Our target is a glutaredoxin domain-containing protein from Bacillus: MKKIITVYGSDNCQFCIMLKIWLEKNGIKYAMKDVNQNDVKIEFQTYNAQGIPLIIIKDLETRTEQKIVGFNEERLKNAIIK

We start from this antibody Fv, with each chain numbered sequentially: VH: QVQLQESGPGLVKPSETLSLTCTVSGFSSDVVFRHWVRQAPGKGLEWLGVIALDLRTKYNTPFTSRLTISVDTSKNQFSLKLSSVTAADTAVYYCARVDDIYNIHWGQGTLVTVSS VL: EIVLTQSPDFQSVTPKEKVTITCRASQSVGSYLHWYQQKPDQSPKLLIKHASELASGIPSRFSGSGSGTDFTLTINSLEAEDAATYYCQQNLWLPWTFGQGTKLEIK

Structure prediction before any mutation:
């Protein structure tokens, strides 16, 4: 039921901006972490992601975590909205 | 397939406003970025700015005081206005669109000459 | 702002030879690096998108590689029609930025 969504990205990243617009348009709550900040950069590097935006979706009911790299509307719908 | 076409006057007088429209055909996503780029004769390419579907804009620093990018209420068009033009604004102007699967769609370009 | 630095600025090349042009970004651009060809008095033409994807209608002698900060455009067997200026472009970061260009001439 409840999902916690964290986005690693930047306000100067075109696809991160697209992702934020999509999340807000669909009423999806999320936390934005700016990878240009040192502590966030270190945290982001632990995921070994290929780029930004990195979306971490934690499902509190199933105790599972899903990672999505980049902006893809179809993947995001399937992972978040279903 | 998405196609873009620039249109507008090819000749603009100094101190006036350059105005261009990009018409987009084909299916469009609800989340899209719309860009303007130009190339002055003999020079490299220069990004001017972007407008998102929700009307957020970002302009390249040299243009922040003169540039307006807008979307027609029709989701098929977006526009560029560059005020107070000089000969330095003579260029080929391109519109471009980026969709949610990383594709860039470019217009063919239109030459705008600033001359008396 | 992300600076894209191309190398070389100019190259004179014999037909049928392999040509390599590099583009280095001042920060990572992931795979969001694109290559364009521009002939005199013409508009730029997209050759390679997303570092390595050949654009529609582009001959297979063109290829691209790289990710992050270091990218390469390769022309495997140069033809006379390939004389042009080549630009790299990144679209991950705003503002978009373009390399300074690499001019290829035929010997």
């Amino acid at each position: 039921m409840k999902k916690i969504i964290t986005v690693y990205g930047s306000d100067n990243c075109q696809f991160c901006i697209m992702l934020k617009i999509w999340l807000e348009k669909n009423g999806i709550k999320y936390a934005m972490k700016d990878v240009n900040q040192n502590d966030v950069k270190i945290e982001f590097q632990t995921y070994n992601a290929q780029g930004i935006p990195l979306i971490i979706i934690k499902d509190l009911e199933t105790r599972t975590e899903q990672k999505i790299v980049g902006f893809n509307e179809e993947r995001l719908k399937n992972a978040i909205i279903k | 397939q998405v196609q873009l076409q620039e249109s507008g006057p090819g000749l603009v007088k100094p101190s006036e406003t350059l105005s261009l429209t990009c018409t987009v055909s084909g299916f469009s996503s609800d989340v899209v970025f719309r860009h303007w780029v130009r190339q002055a004769p003999g020079k490299g390419l220069e990004w001017l700015g972007v407008i998102a579907l929700d009307l957020r804009t970002k302009y390249n620093t040299p243009f922040t005081s003169r540039l307006t990018i807008s979307v027609d209420t029709s989701k098929n068009q977006f526009s560029l206005k560059l005020s107070s033009v000089t000969a330095a604004d003579t260029a080929v102007y391109y519109c471009a669109r980026v969709d949610d699967i990383y594709n860039i769609h470019w217009g063919q370009g239109t030459l705008v000459t600033v001359s008396s | 702002e992300i600076v894209l630095t191309q190398s070389p600025d100019f190259q004179s090349v014999t037909p049928k030879e392999k040509v390599t042009i590099t583009c280095r970004a001042s920060q990572s651009v992931g795979s969001y690096l694109h290559w364009y060809q521009q002939k005199p008095d013409q508009s730029p033409k997209l050759l390679i998108k997303h570092a390595s994807e050949l654009a529609s209608g582009i001959p297979s002698r063109f290829s691209g590689s790289g990710s992050g900060t270091d990218f390469t455009l390769t022309i495997n067997s140069l033809e006379a029609e390939d004389a042009a200026t080549y630009y790299c472009q990144q679209n991950l970061w705003l503002p978009w930025t373009f390399g300074q260009g690499t001019k290829l001439e035929i010997k």

Every structure and binding outcome here comes from a model; none is measured.

## Step 1: Heavy 31, light 32

We begin with heavy V31I and light Y32W: probably a worse binder, the model predicts. In the template, our best design so far, heavy V31 sits against target M18, W22 and F71, and light Y32 against target F15. Larger side chains may crowd this hydrophobic surface, but the variant cannot be placed reliably enough to tell.

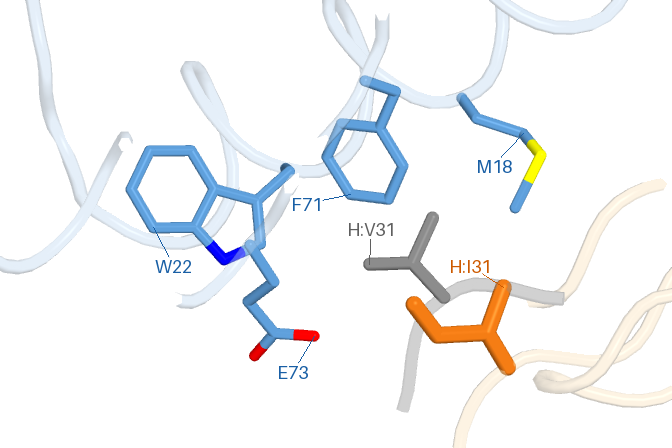
Heavy V31I, old side chain gray and new orange, with target M18, W22 and F71 in blue. These views use one predicted model apiece and draw its polar contacts as dashes; the discussion ignores those that don't recur across predictions.

## Step 2: Heavy 101

From what the model says, heavy I101N likely diminishes binding. The isoleucine only grazes target N72, and the asparagine's position is uncertain, so the contacts don't explain this one.

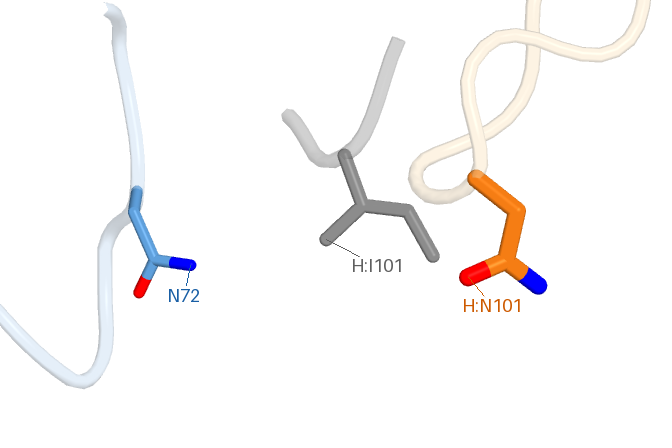
Heavy I101N beside target N72.

## Step 3: Light 94

For the light L94D variant, the predicted strength of binding shrinks. The leucine rests on target Q14 while its backbone hydrogen-bonds to that of target N12. No dependable structure emerges, but a charge may be costly to bury here.

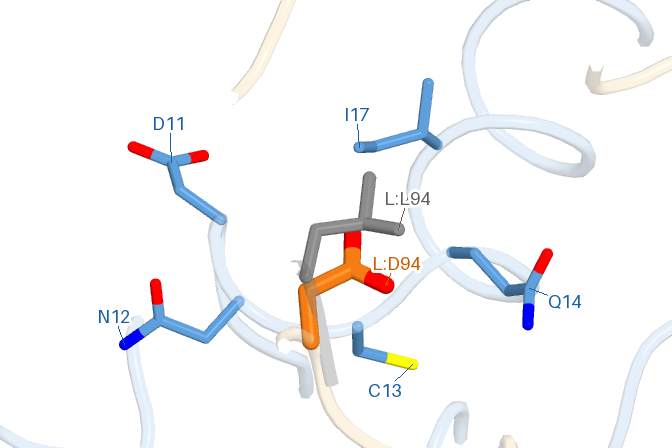
Light L94D with target D11, N12 and Q14.

## Step 4: Heavy 54, light 92

The computed binding call for heavy D54S with light L92T is a loss. Heavy D54 leans on target I21, and light L92 shares a backbone hydrogen bond with target Q14. Threonine branches close to the backbone and might disturb that bond, though the variant's fit is unresolved.

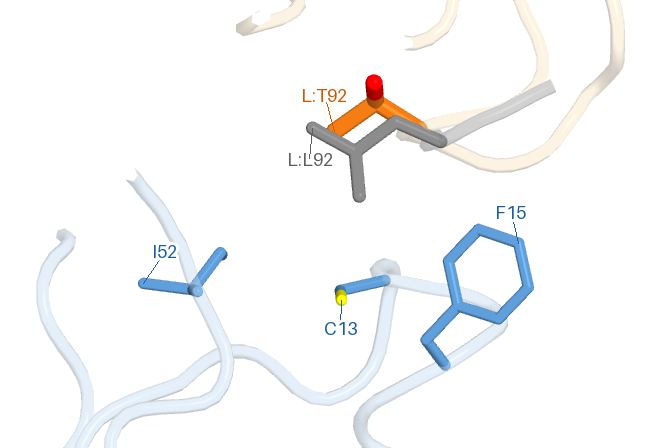
Light L92T, overlaid on the template's pose, with target C13, F15 and I52.

## Step 5: Heavy 98 and 100

Next, heavy V98D and D100I: by prediction, probably a worse binder, with no clear bound arrangement. Heavy D100 touches target F71 and lies near target E73, so replacing it removes a like-charge pairing. But heavy V98 contacts target F15, and I suspect aspartate suits that ring poorly.

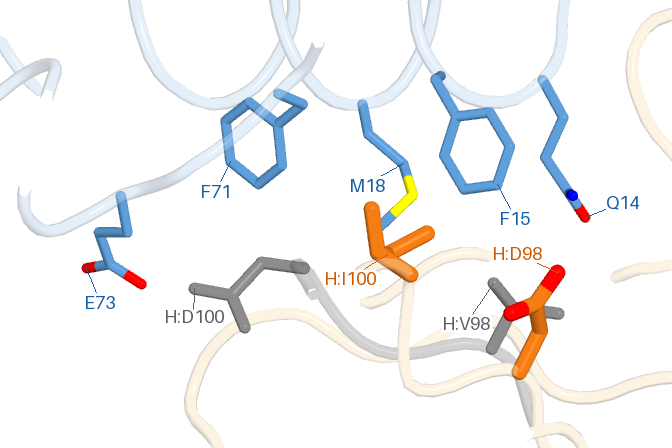
Heavy V98D and D100I, overlaid on the template's pose, with target F15, F71 and E73.

## Step 6: Heavy 35 and 102

The model says heavy H35Q with Y102N likely weakens binding. Heavy H35 hydrogen-bonds to target Q14, and heavy Y102 lies against target F15. Both interactions could suffer, and without a trustworthy complex we can't say which does.

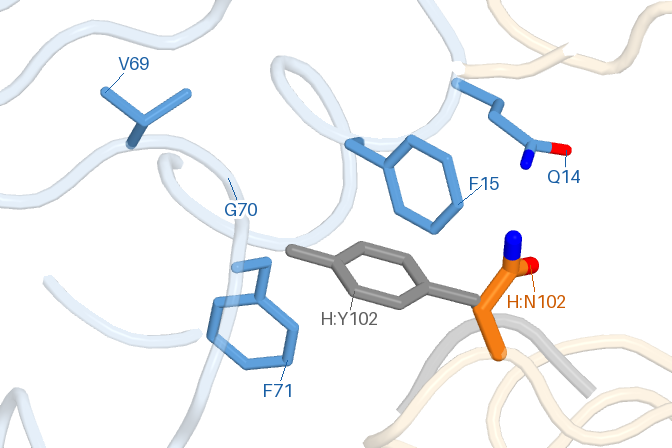
Heavy Y102N with target Q14, F15 and F71.

## Step 7: Heavy 30 and 100

With heavy D30M and D100Y, predicted binding strength drops, and the placement becomes doubtful. Methionine cannot keep heavy D30's salt bridge to target K25, and tyrosine brings bulk to a position beside target F71. Either could be responsible.

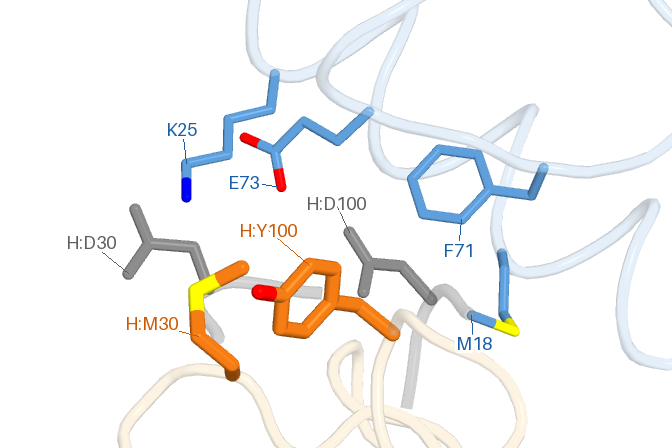
Heavy D30M and D100Y with target K25, F71 and E73.

## Step 8: Heavy 52, light 92 and 94

For heavy A52F with light L92W and L94N, the model's call is a loss. Heavy A52 just brushes target I21, while the light positions hold the target's backbone at Q14 and N12. The new rings may not fit, though we have no firm structure to check.

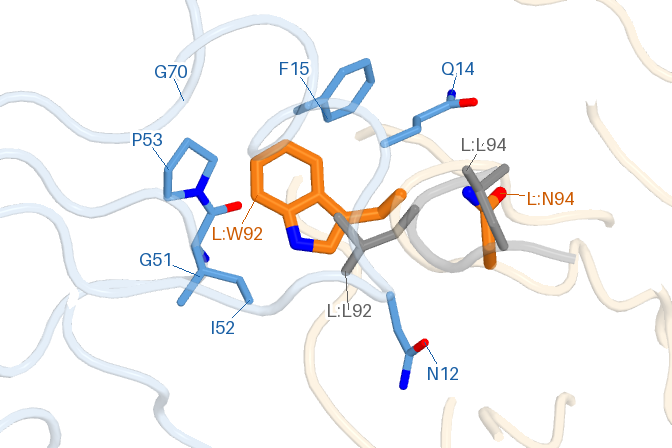
Light L92W and L94N with target N12, Q14, F15 and I52.

## Step 9: Heavy 56 and 100, light 92

Now heavy R56M and D100K with light L92A: probably a worse binder, as modelled. Removing heavy R56 eases a like-charge approach to target K20 but sacrifices a salt bridge to target E24. The lysine could complement target E73, and alanine could keep the backbone bond to target Q14, but the geometry is too uncertain to confirm either.

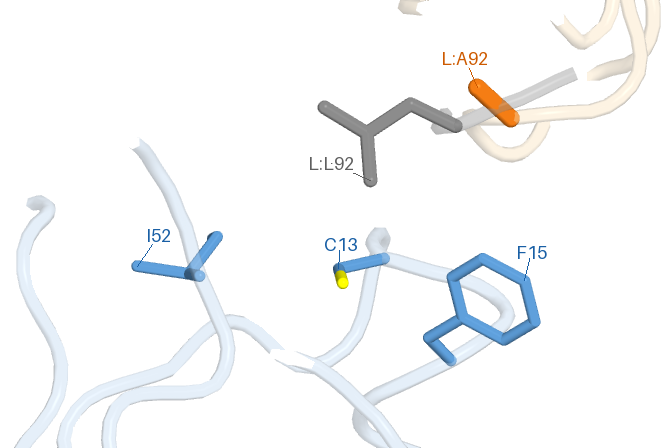
Light L92A with target C13, F15 and I52.

## Step 10: Heavy 33

According to the model, heavy F33R likely diminishes binding. The phenylalanine nestles among target Q14, I17, M18 and I21. The variant finds no convincing fit, plausibly because this largely hydrophobic helix face offers a buried charge little compensation.

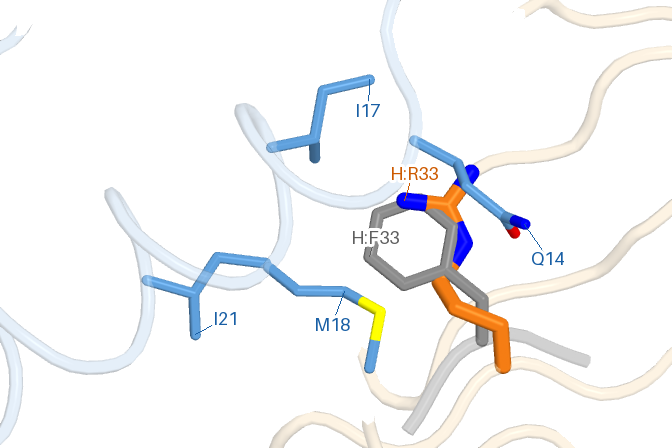
Heavy F33R with target Q14, I17, M18 and I21.

## Step 11: Heavy 29 and 98

For heavy S29D with V98W, predicted binding strength holds about level. Heavy 29 makes no lasting contact either way, and tryptophan meets target F15 as valine does. Nearby, light Y32 gains a hydrogen bond to the target's I52 backbone, while light N91 loses one to target Q14. These shifts may cancel, and we keep the template.

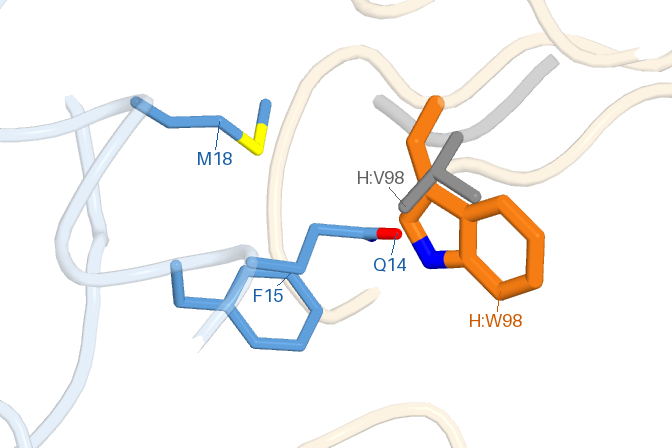
Heavy V98W with target Q14, F15 and M18.

## Step 12: Heavy 53 and 102, light 32

The predicted call for heavy L53H and Y102N with light Y32H is a loss. Heavy L53 only skims target K25, but both tyrosines contact target F15. Shrinking them may leave that ring less covered, although the model settles on no binding mode.

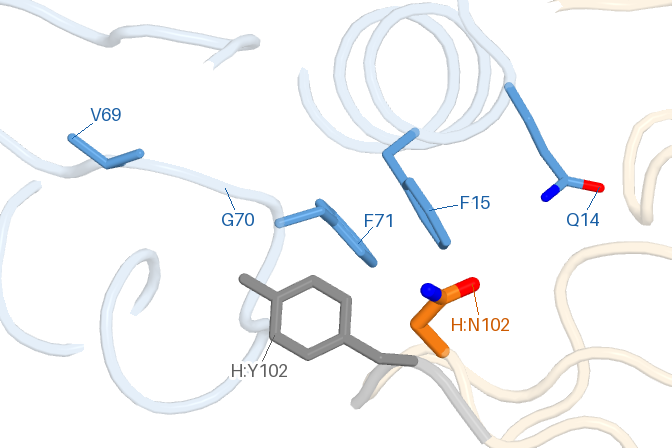
Heavy Y102N, overlaid on the template's pose, with target Q14, F15 and F71.

## Step 13: Heavy 33 and 58, light 94

Take heavy F33N and K58Y with light L94F: probably a far better binder, the model predicts. Heavy N33 gives up target I17 and I21, keeps M18, and hydrogen-bonds to Q14. Heavy Y58 trades lysine's hydrogen bond to target N12 for contact with I17. Light F94 also reaches target I17, and adds a backbone hydrogen bond to N12.

Around them, heavy V31 and L53 pick up target I21, and heavy I101 takes over from Y102 at target F15. The helix's hydrophobic face seems better shared out, but no single substitution can take the credit. All three enter the template.

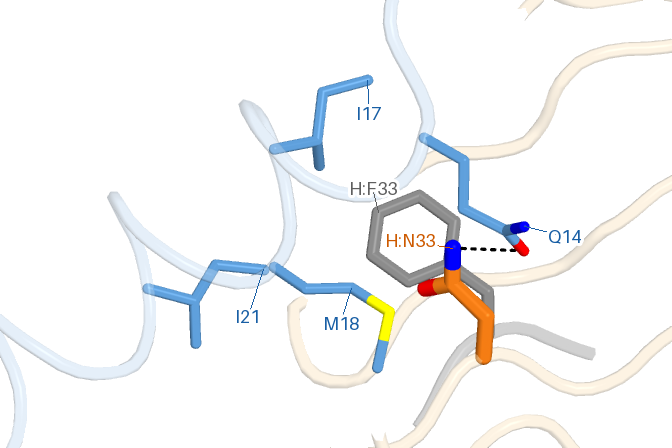
Heavy F33N with target Q14, I17, M18 and I21.

## Step 14: Heavy 101

From what the model says, heavy I101N on this template likely enhances binding. The isoleucine now lies against target F15, G70, F71 and N72. Asparagine keeps the F15 and G70 contacts and the backbone pairing with target F71, and adds a side-chain hydrogen bond to that same backbone.

Remember that this substitution loses in step 2. Presumably the loop now sits close enough for an amide to find its partner. We carry it forward.

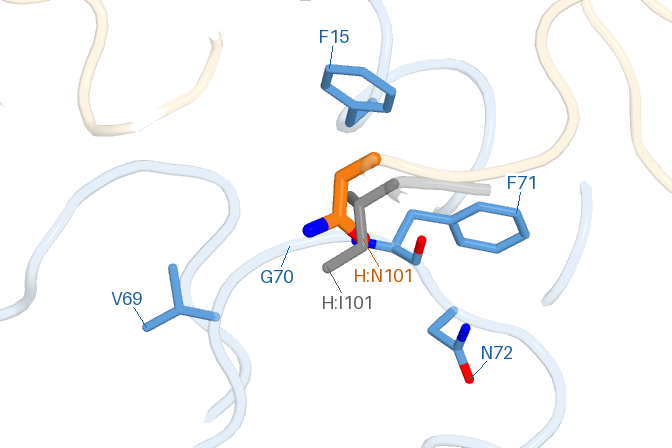
Heavy I101N with target F15, G70, F71 and N72.

## Step 15: Heavy 33 and 53, light 94

For heavy N33A and L53S with light F94L, expected binding strength shrinks. Alanine keeps target M18 but loses the hydrogen bond to Q14, serine scarcely reaches target I21, and leucine lets go of target I17. Together they probably thin the helix contact too much, and the template stays.

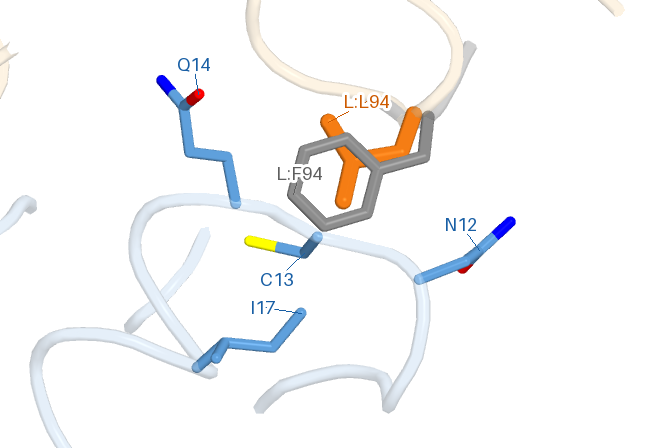
Light F94L with target N12, Q14 and I17.

## Step 16: Heavy 33 and 58, light 94

The computed call for heavy N33A and Y58K with light F94L is a large loss, with no credible complex. Both rings that meet target I17 go, along with heavy N33's bond to target Q14. The milder loss in step 15 suggests heavy Y58 matters, though those variants also differ at heavy 53.

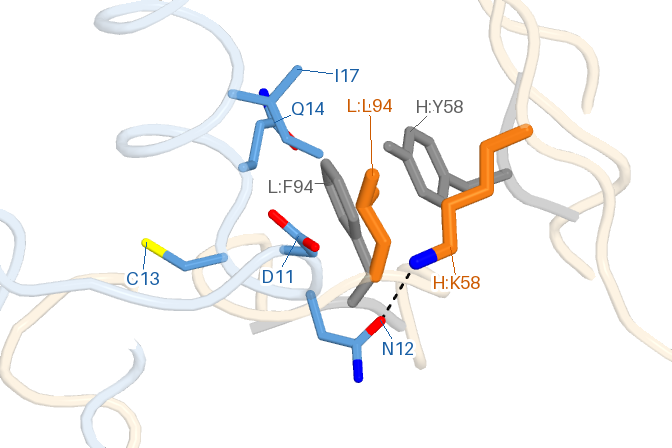
Light F94L and heavy Y58K with target N12, Q14 and I17.

## Step 17: Heavy 33, light 94

Now heavy N33M with light F94L: by prediction, probably a better binder. Methionine gives up the hydrogen bond but stretches across target Q14, I17 and M18. Leucine withdraws from target I17 while keeping its backbone pairing with N12. Flexible methionine may fill in where the ring retreats, though the two effects aren't separated. Both join the template.

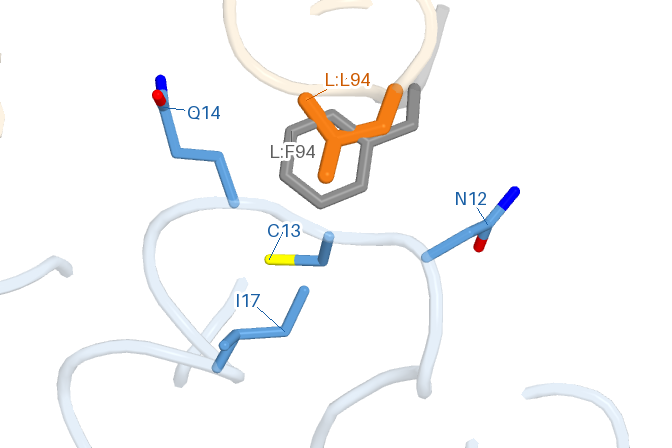
Light F94L with target N12, C13, Q14 and I17.

## What this target wants

The best design overall carries heavy F33M, K58Y and I101N, and is predicted to bind far better than the start: VH: QVQLQESGPGLVKPSETLSLTCTVSGFSSDVVMRHWVRQAPGKGLEWLGVIALDLRTYYNTPFTSRLTISVDTSKNQFSLKLSSVTAADTAVYYCARVDDNYNIHWGQGTLVTVSS VL: EIVLTQSPDFQSVTPKEKVTITCRASQSVGSYLHWYQQKPDQSPKLLIKHASELASGIPSRFSGSGSGTDFTLTINSLEAEDAATYYCQQNLWLPWTFGQGTKLEIK

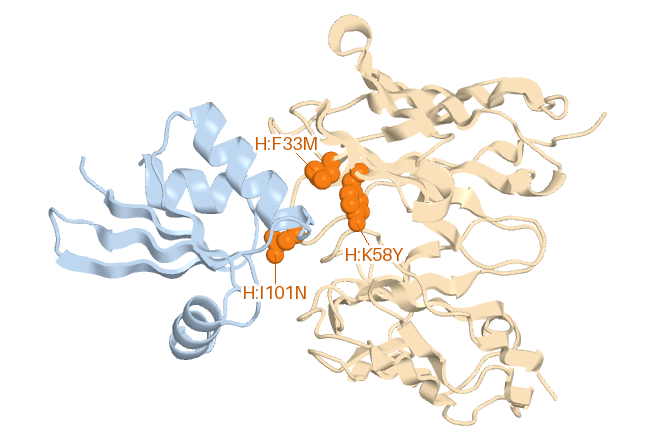
The final complex, target pale blue and binder pale orange, with side chains that differ from the start as orange spheres.

So what do the predictions favor? First, hydrophobic cover for the target helix from Q14 to K25, supplied by heavy V31, M33 and L53. Tyrosine at heavy 58 accompanies every improvement, although the final contacts don't explain its role.

Second, they favor well-placed hydrogen bonds. Heavy H35 and the backbone of light N91, L92 and L94 hold the target's N12 to Q14 stretch, with the large ring of light W93 alongside. Heavy 101 pairs with the backbone of target F71, and prefers asparagine only once it is closely seated.

Finally, they argue against arginine at heavy 33 and aspartate at light 94. Less certainly, since those substitutions come in groups, they discourage replacing light L92 or trimming the aromatic residues around target F15.